# A nanobody against the mRNA interferase RelE/StbE

The nanobody covered a helical surface of the mRNA interferase RelE/StbE from Bacillales, where hydrophobic side chains lay beside polar and basic ones. All structures and outcomes were computed, and none came from a binding measurement.

Target sequence: MKTLEDLQKIIIEKYGVELKFTEEVKKDLKAVNKGKRQSILLEILRRAKNGPLFKPDGVAESLHGSLTGFAKIKSKSLNVRIIYRPVNDVPIRMEIIAIGPRDKRKAYKLAMERLDRFFAEMDD

Starting nanobody: QVQLQESGGGLVQAGGSLRLSCAASGSFFIHQVMGWYRQAPGKEREFVAGINIGGSTNYADSVKGRFTISRDNAKNTVYLQMNSLKPEDTAVYYCAVELVDLGRGQWLRESEYDYWGQGTQVTVSS

Modelled complex:
């Protein structure tokens, strides 16, 4: 998807952040209409500008349990949660695992179901 | 790459009007904040006007009542209608855009803008 590639170029250029998506997340984005998709991508860009790392280096807070080391972006108006792993590397990375309903049980369940594939795509 | 192209500048007599336009190309987002700055010879660049995606505006005191900022979100374009022009309005006018607004009300600060245009000259003769 050229739009995601263009976003990835902008976010690294302007905010020093490498943005990564799993194939499952690309499908999540295709499943929503264009307007909602653009609004979701804007929220990701906002987090990158504001600082995607965990406090105090950024604004994020770690989730708990099997999602320790992941962070969330929640949007009441879009009715979504975006789950990602911040990686303090050069460049800083934002690795998206799930875009799901704002209901945290459903969003976290989606992310947990994806962990094995996520690590296979992002690590090594 | 986002590129900003100003147009509509030129020479005008005092009391006249000009309309500046700035179109963004290469952007796939509708920009959250768009604004105008100006720089007169020998002076620092100063804020003129800004408009957010919701249509809220802010103006420098020196231009209130004379200048009107507006935007066309479908064209990703910002406009500055300049009426009752004075010689002191002579400057190079720059448009600027902020991709995302952090919600801190700091969109008047130059450092918050991500992309800047090349500028267009406005000259107001007495």

In the starting model, CDR1 met the target around L7, Q38 and L42, while CDR3 reached K14, Y15 and the stretch from L42 to N50. Numbering is sequential along each chain, with no antibody scheme applied. Edited residues always belong to the nanobody, and each mutant was built from and compared with the reference, the best design so far.

## 1. F29W+V100G+D114P

In CDR1, F29 rested against target L7, L41, L42 and L45. In CDR3, V100 lay along target L42, L45, R46 and K49, while D114 bonded to K14, Y15 and K49. The mutant was predicted to bind more weakly and was set aside. No reliable pose emerged. Added bulk, lost hydrophobic surface or proline's lack of charge and backbone NH could each have contributed.

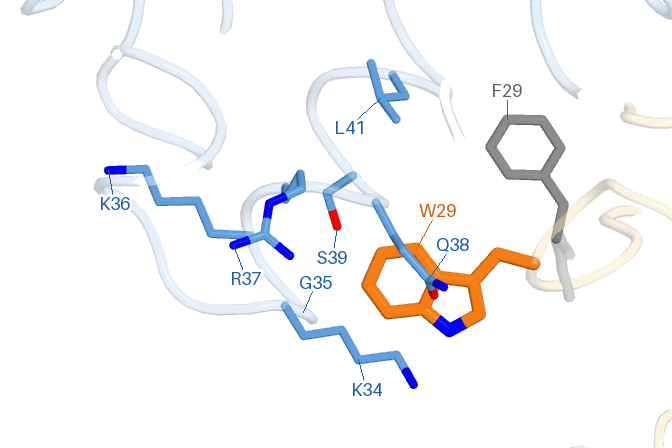
F29W overlaid on the reference pose near target Q38 and L41, with the old side chain gray, the new one orange and target residues blue. These views use one predicted model apiece and draw its polar contacts as dashes; some don't hold up in repeat predictions, and the text doesn't count them.

## 2. F28I+H31F

Within CDR1, F28 touched target T3 and L7 and made a backbone hydrogen bond to Q38; H31 had no lasting contact. Predicted affinity was higher, and this mutant became the reference. I28 kept the backbone bond but leaned on target D6, F31 made no stable contact, and nanobody D114 lost its salt bridge to K49. The contacts did not explain the gain.

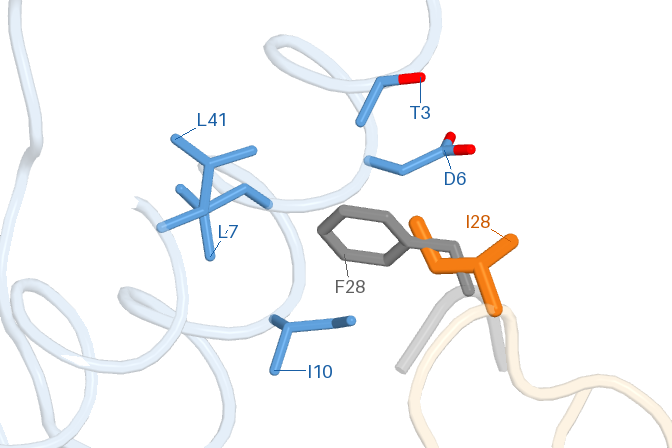
F28I beside target T3, D6, L7, I10 and L41.

## 3. I30G

I30, in CDR1, had no persistent contact with the target. The mutant was predicted to bind more tightly, so the edit was kept. G30 formed none either, but neighboring F29 reached target Q38, and D114 settled against Y15 and regained its salt bridge to K49. Glycine's backbone freedom may have let the loop seat better.

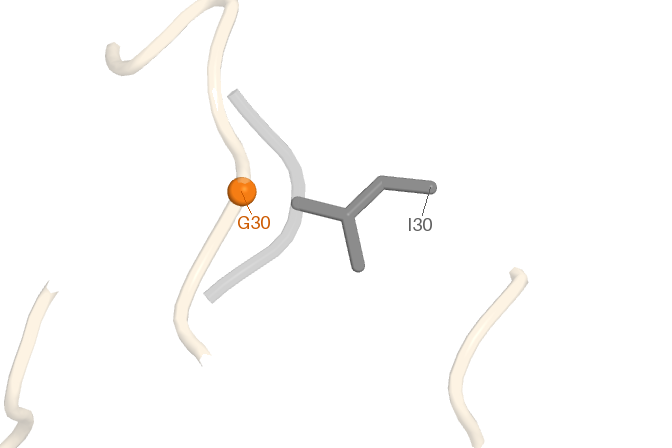
I30G, with no target residue near enough to draw.

## 4. E98A+G105R+D114E

These edits lay in CDR3. E98 and D114 both formed salt bridges with target K49, D114 also engaged K14 and Y15, and G105 had no regular partner. Predicted affinity rose, and all three were carried forward. A98 only grazed K49, R105 found no partner, and E114 preserved the aspartate's interactions. Target R46 gained a hydrogen bond from nanobody Q32 and a salt bridge from D101, while side-chain contacts shifted at F29 and V100. The acid at 98 thus appeared dispensable in this combination.

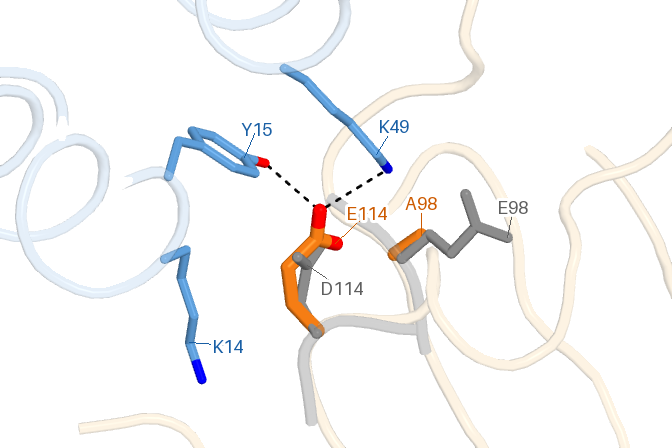
D114E and E98A with target K14, Y15 and K49.

## 5. E114D

E114 lay against target K14 and Y15, hydrogen-bonded to both and paired with K49. With aspartate restored, predicted affinity was lower, and glutamate stayed. D114 retained the polar bonds but lost the close fit against K14 and Y15; nanobody F29 exchanged T3 for L45, and V100 regained side-chain contact with K49. Glutamate's extra methylene probably allowed bonding and packing together in this background.

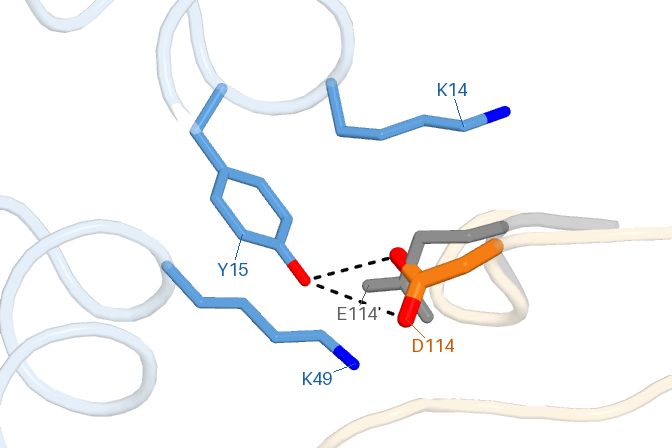
E114D with target K14, Y15 and K49.

## 6. D101W

D101, in CDR3, held target R46 through a backbone hydrogen bond and a salt bridge. The mutant was predicted to bind far more weakly and was discarded. It could not be placed with confidence. Tryptophan removed the charge complementing the arginine and may also have been too large.

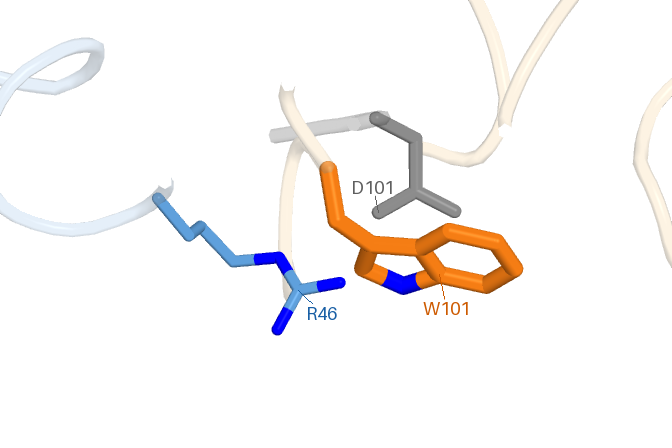
D101W overlaid on the reference pose beside target R46.

## 7. L99I

L99, in CDR3, sat against target L45. Predicted affinity was essentially unchanged, and the reference stood. I99 reached target I10 as well as L45, but nanobody I28 lost contact with D6, which perhaps offset any benefit.

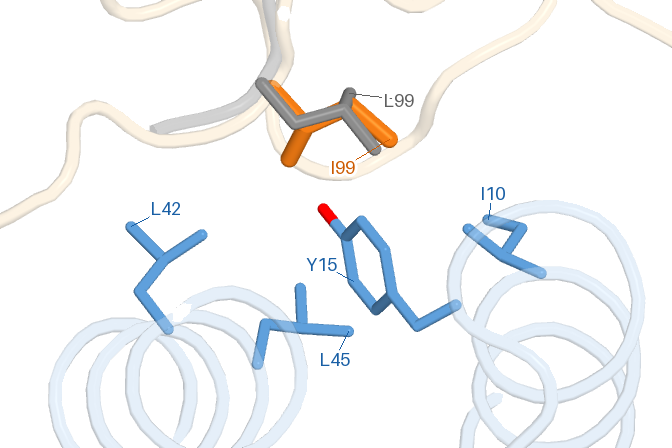
L99I among target I10, Y15, L42 and L45.

## 8. F29D+L102Y

F29 nestled among target T3, L7, I10, L41 and L42. L102, in CDR3, touched K49 and N50, with a backbone hydrogen bond to the latter. Predicted affinity fell sharply, and neither edit was kept. The model gave no dependable pose. Burying a carboxylate in a hydrophobic patch was a plausible cause, although the tyrosine's effect could not be separated.

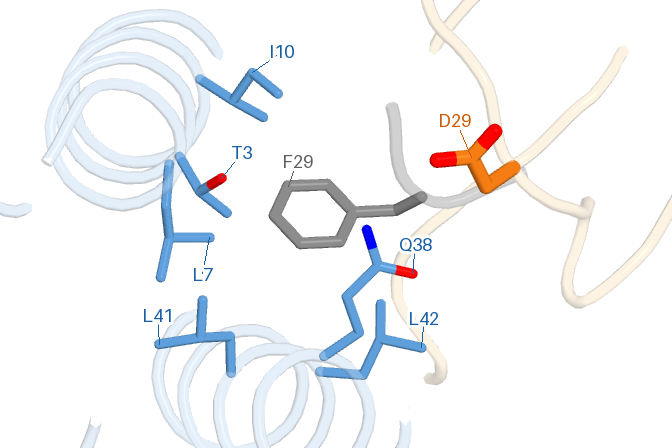
F29D overlaid on the reference pose among target L7, I10, L41 and L42.

## 9. F29W+V100I+D101Q

F29 occupied the same hydrophobic patch, V100 lay on target L42, L45 and R46, and D101 paired with R46. This combination was predicted to bind much more weakly and was dropped. Its position on the target remained uncertain. The larger side chains at 29 and 100 may have crowded the helices, and glutamine could not form the salt bridge.

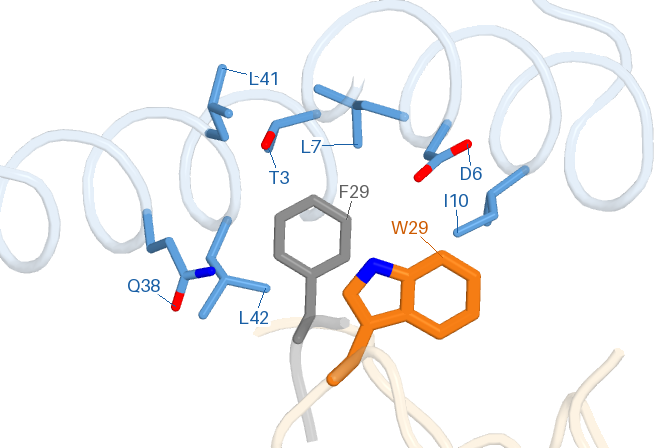
F29W overlaid on the reference pose among target L7, I10, L41 and L42.

## 10. L102N+E114V

L102 contacted target K49 and N50, while E114 linked K14, Y15 and K49. Predicted affinity was far lower, leaving the reference in place. No trustworthy complex was obtained. Valine could not reproduce glutamate's polar bonds and asparagine offered less nonpolar surface than leucine, so either edit might have been responsible.

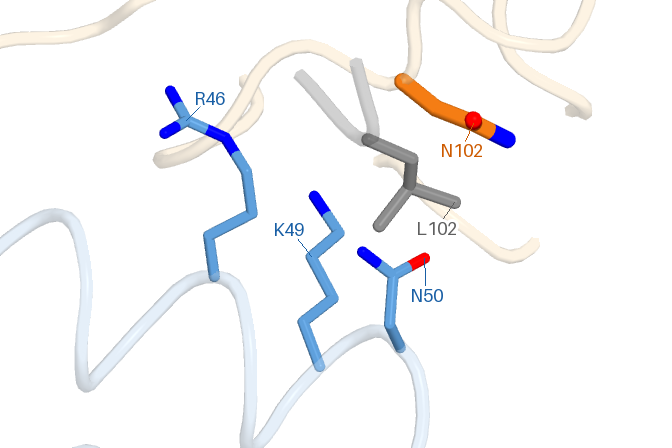
L102N overlaid on the reference pose near target R46, K49 and N50.

## 11. L99M+D101Y

L99 rested on target L45, and D101 bonded to R46. The mutant was predicted to bind much more weakly and was rejected. It had no well-defined pose. The resemblance to D101W suggested that an aromatic ring suited position 101 poorly, though methionine was not tested alone.

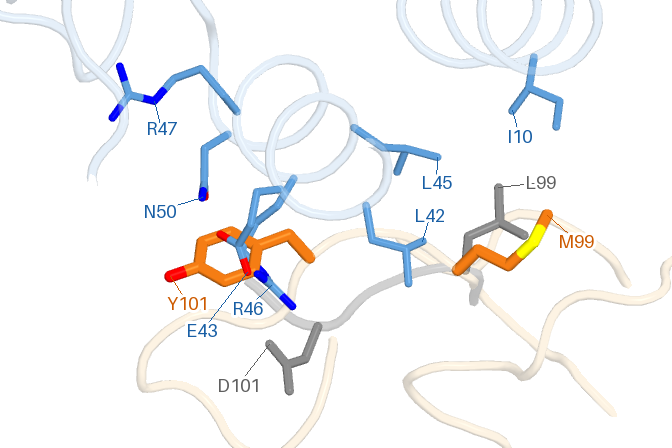
D101Y and L99M overlaid on the reference pose near target I10, L45 and R46.

## 12. G54D+N58D+L108E

G54 and N58, in CDR2, had no sustained target contact, and L108, in CDR3, merely brushed target K49. Predicted affinity was higher, and the mutant became the reference. None of the new acids made a stable contact. Nanobody V100 closed onto K49, whereas D101 lost its salt bridge to R46 and L102 its backbone bond to N50. Longer-range attraction to the target's basic residues may have helped, but direct contacts did not account for the gain.

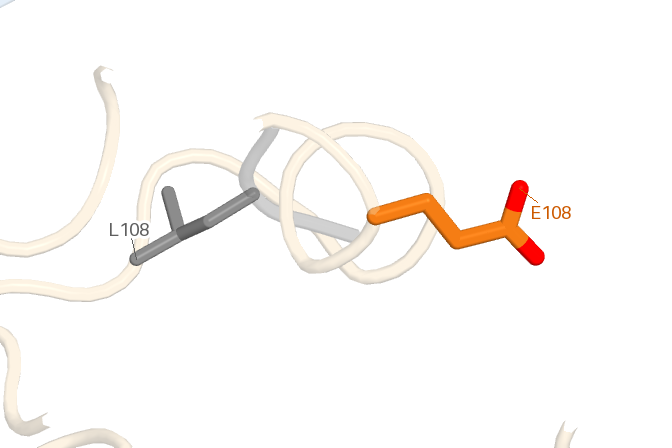
L108E, with the previous nanobody overlaid on the new pose and no target residue near enough to draw.

## 13. L99I

In the updated reference, L99 still lay against target L45. The mutant was predicted to bind more tightly, and isoleucine was adopted. I99 again spanned target I10 and L45, this time with no loss elsewhere. Its branching probably suited this hydrophobic spot, although the neutral result in mutant 7 suggested that the benefit depended on the surrounding sequence.

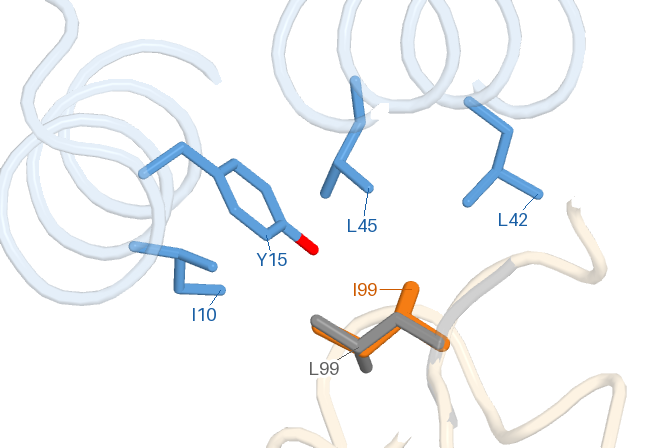
L99I among target I10, Y15, L42 and L45.

## 14. L102E

L102 leaned on target K49 and N50. With glutamate there, predicted affinity was lower, and leucine was retained. E102 touched R46 and K49, formed a salt bridge with R46 and hydrogen-bonded to N50. These new bonds may not have repaid the cost of stripping water from a carboxylate and losing leucine's nonpolar surface.

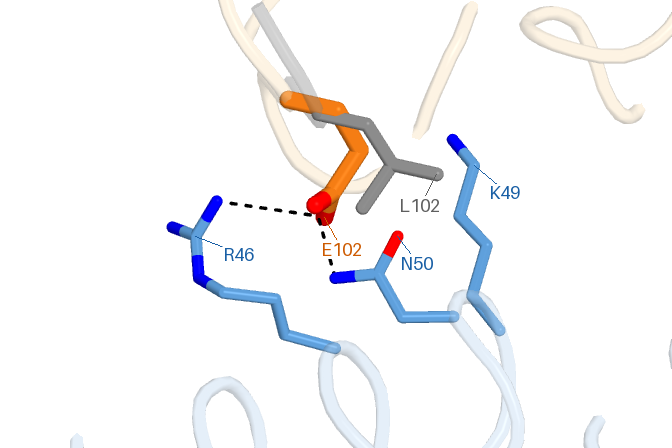
L102E with target R46, K49 and N50.

## 15. Y115I

Y115, at the end of CDR3, lay against target K14. The mutant was predicted to bind far more weakly and was not kept. I115 made only a glancing contact with target I10. The backbone bond to K14 passed from nanobody E114 to Y113, and I10 lost contact with F29 while gaining one with E114. A flat ring along the lysine's aliphatic chain probably helped hold the loop in register.

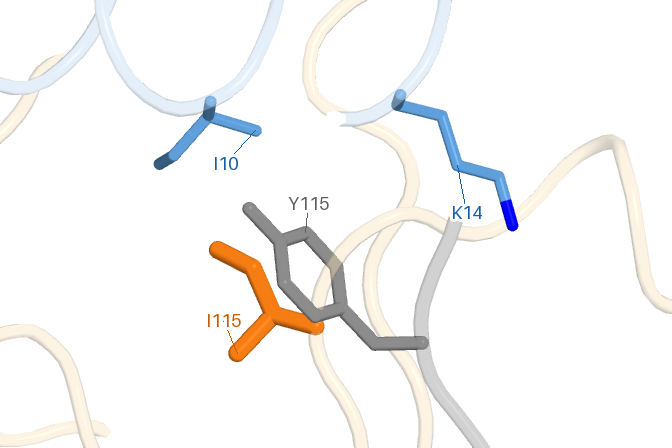
Y115I with target I10 and K14.

## 16. I28Y+V100Y+E114D

I28 touched target D6 and bonded through its backbone to Q38, V100 lay along L42, L45, R46 and K49, and E114 engaged K14, Y15 and K49. Predicted affinity dropped steeply, and the reference was unchanged. No credible pose was found. E114D had already been unfavorable alone, and the tyrosines may have added crowding, particularly in valine's place against the helix.

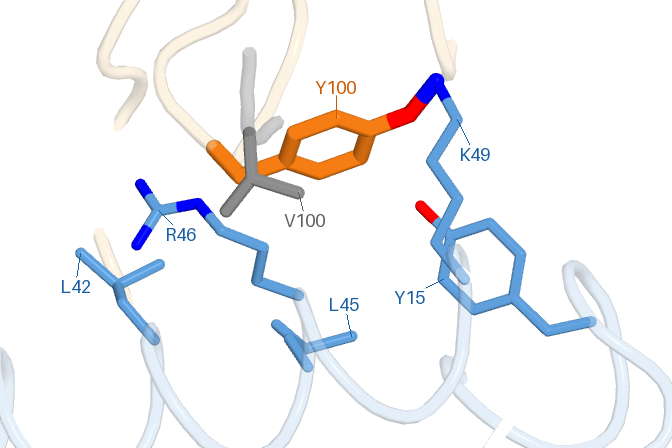
V100Y with target Y15, L42, L45, R46 and K49.

## The resulting design and the target's preferences

The best design was mutant 13, carrying F28I+I30G+H31F+G54D+N58D+E98A+L99I+G105R+L108E+D114E. It was predicted to bind far more tightly than the starting nanobody, and its interface was modelled with confidence.

Final nanobody: QVQLQESGGGLVQAGGSLRLSCAASGSIFGFQVMGWYRQAPGKEREFVAGINIDGSTDYADSVKGRFTISRDNAKNTVYLQMNSLKPEDTAVYYCAVAIVDLGRRQWERESEYEYWGQGTQVTVSS

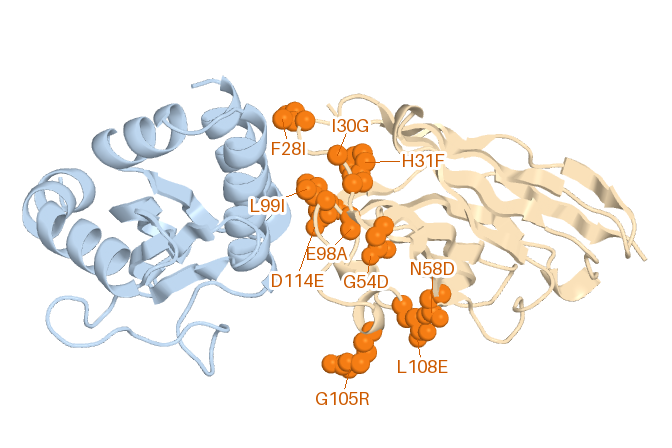
The final complex, with the target pale blue, the nanobody pale orange and side chains differing from the start as orange spheres.

The predictions favored a hydrophobic center: phenylalanine at nanobody position 29 against target L7, I10, L41 and L42, isoleucine at 99 against I10 and L45, and compact valine at 100 along L42 to K49. Around it, they favored aspartate at 101 beside target R46, leucine at 102 against K49 and N50, glutamate at 114 linking K14, Y15 and K49, and tyrosine at 115 against K14. Nanobody I28, Q32 and E112 added bonds to target Q38, R46 and K49, respectively. Away from direct contact, glycine at 30 was favored, as were acids at 54, 58 and 108 taken together.

The predictions argued against an aromatic residue at 101, glutamate at 102, the shorter acid at 114 and isoleucine at 115. Replacing F29 or V100 also looked risky, although those edits were only tested in combination. Extra salt bridges did not by themselves raise predicted affinity; the models favored charge pairing that preserved close nonpolar contact.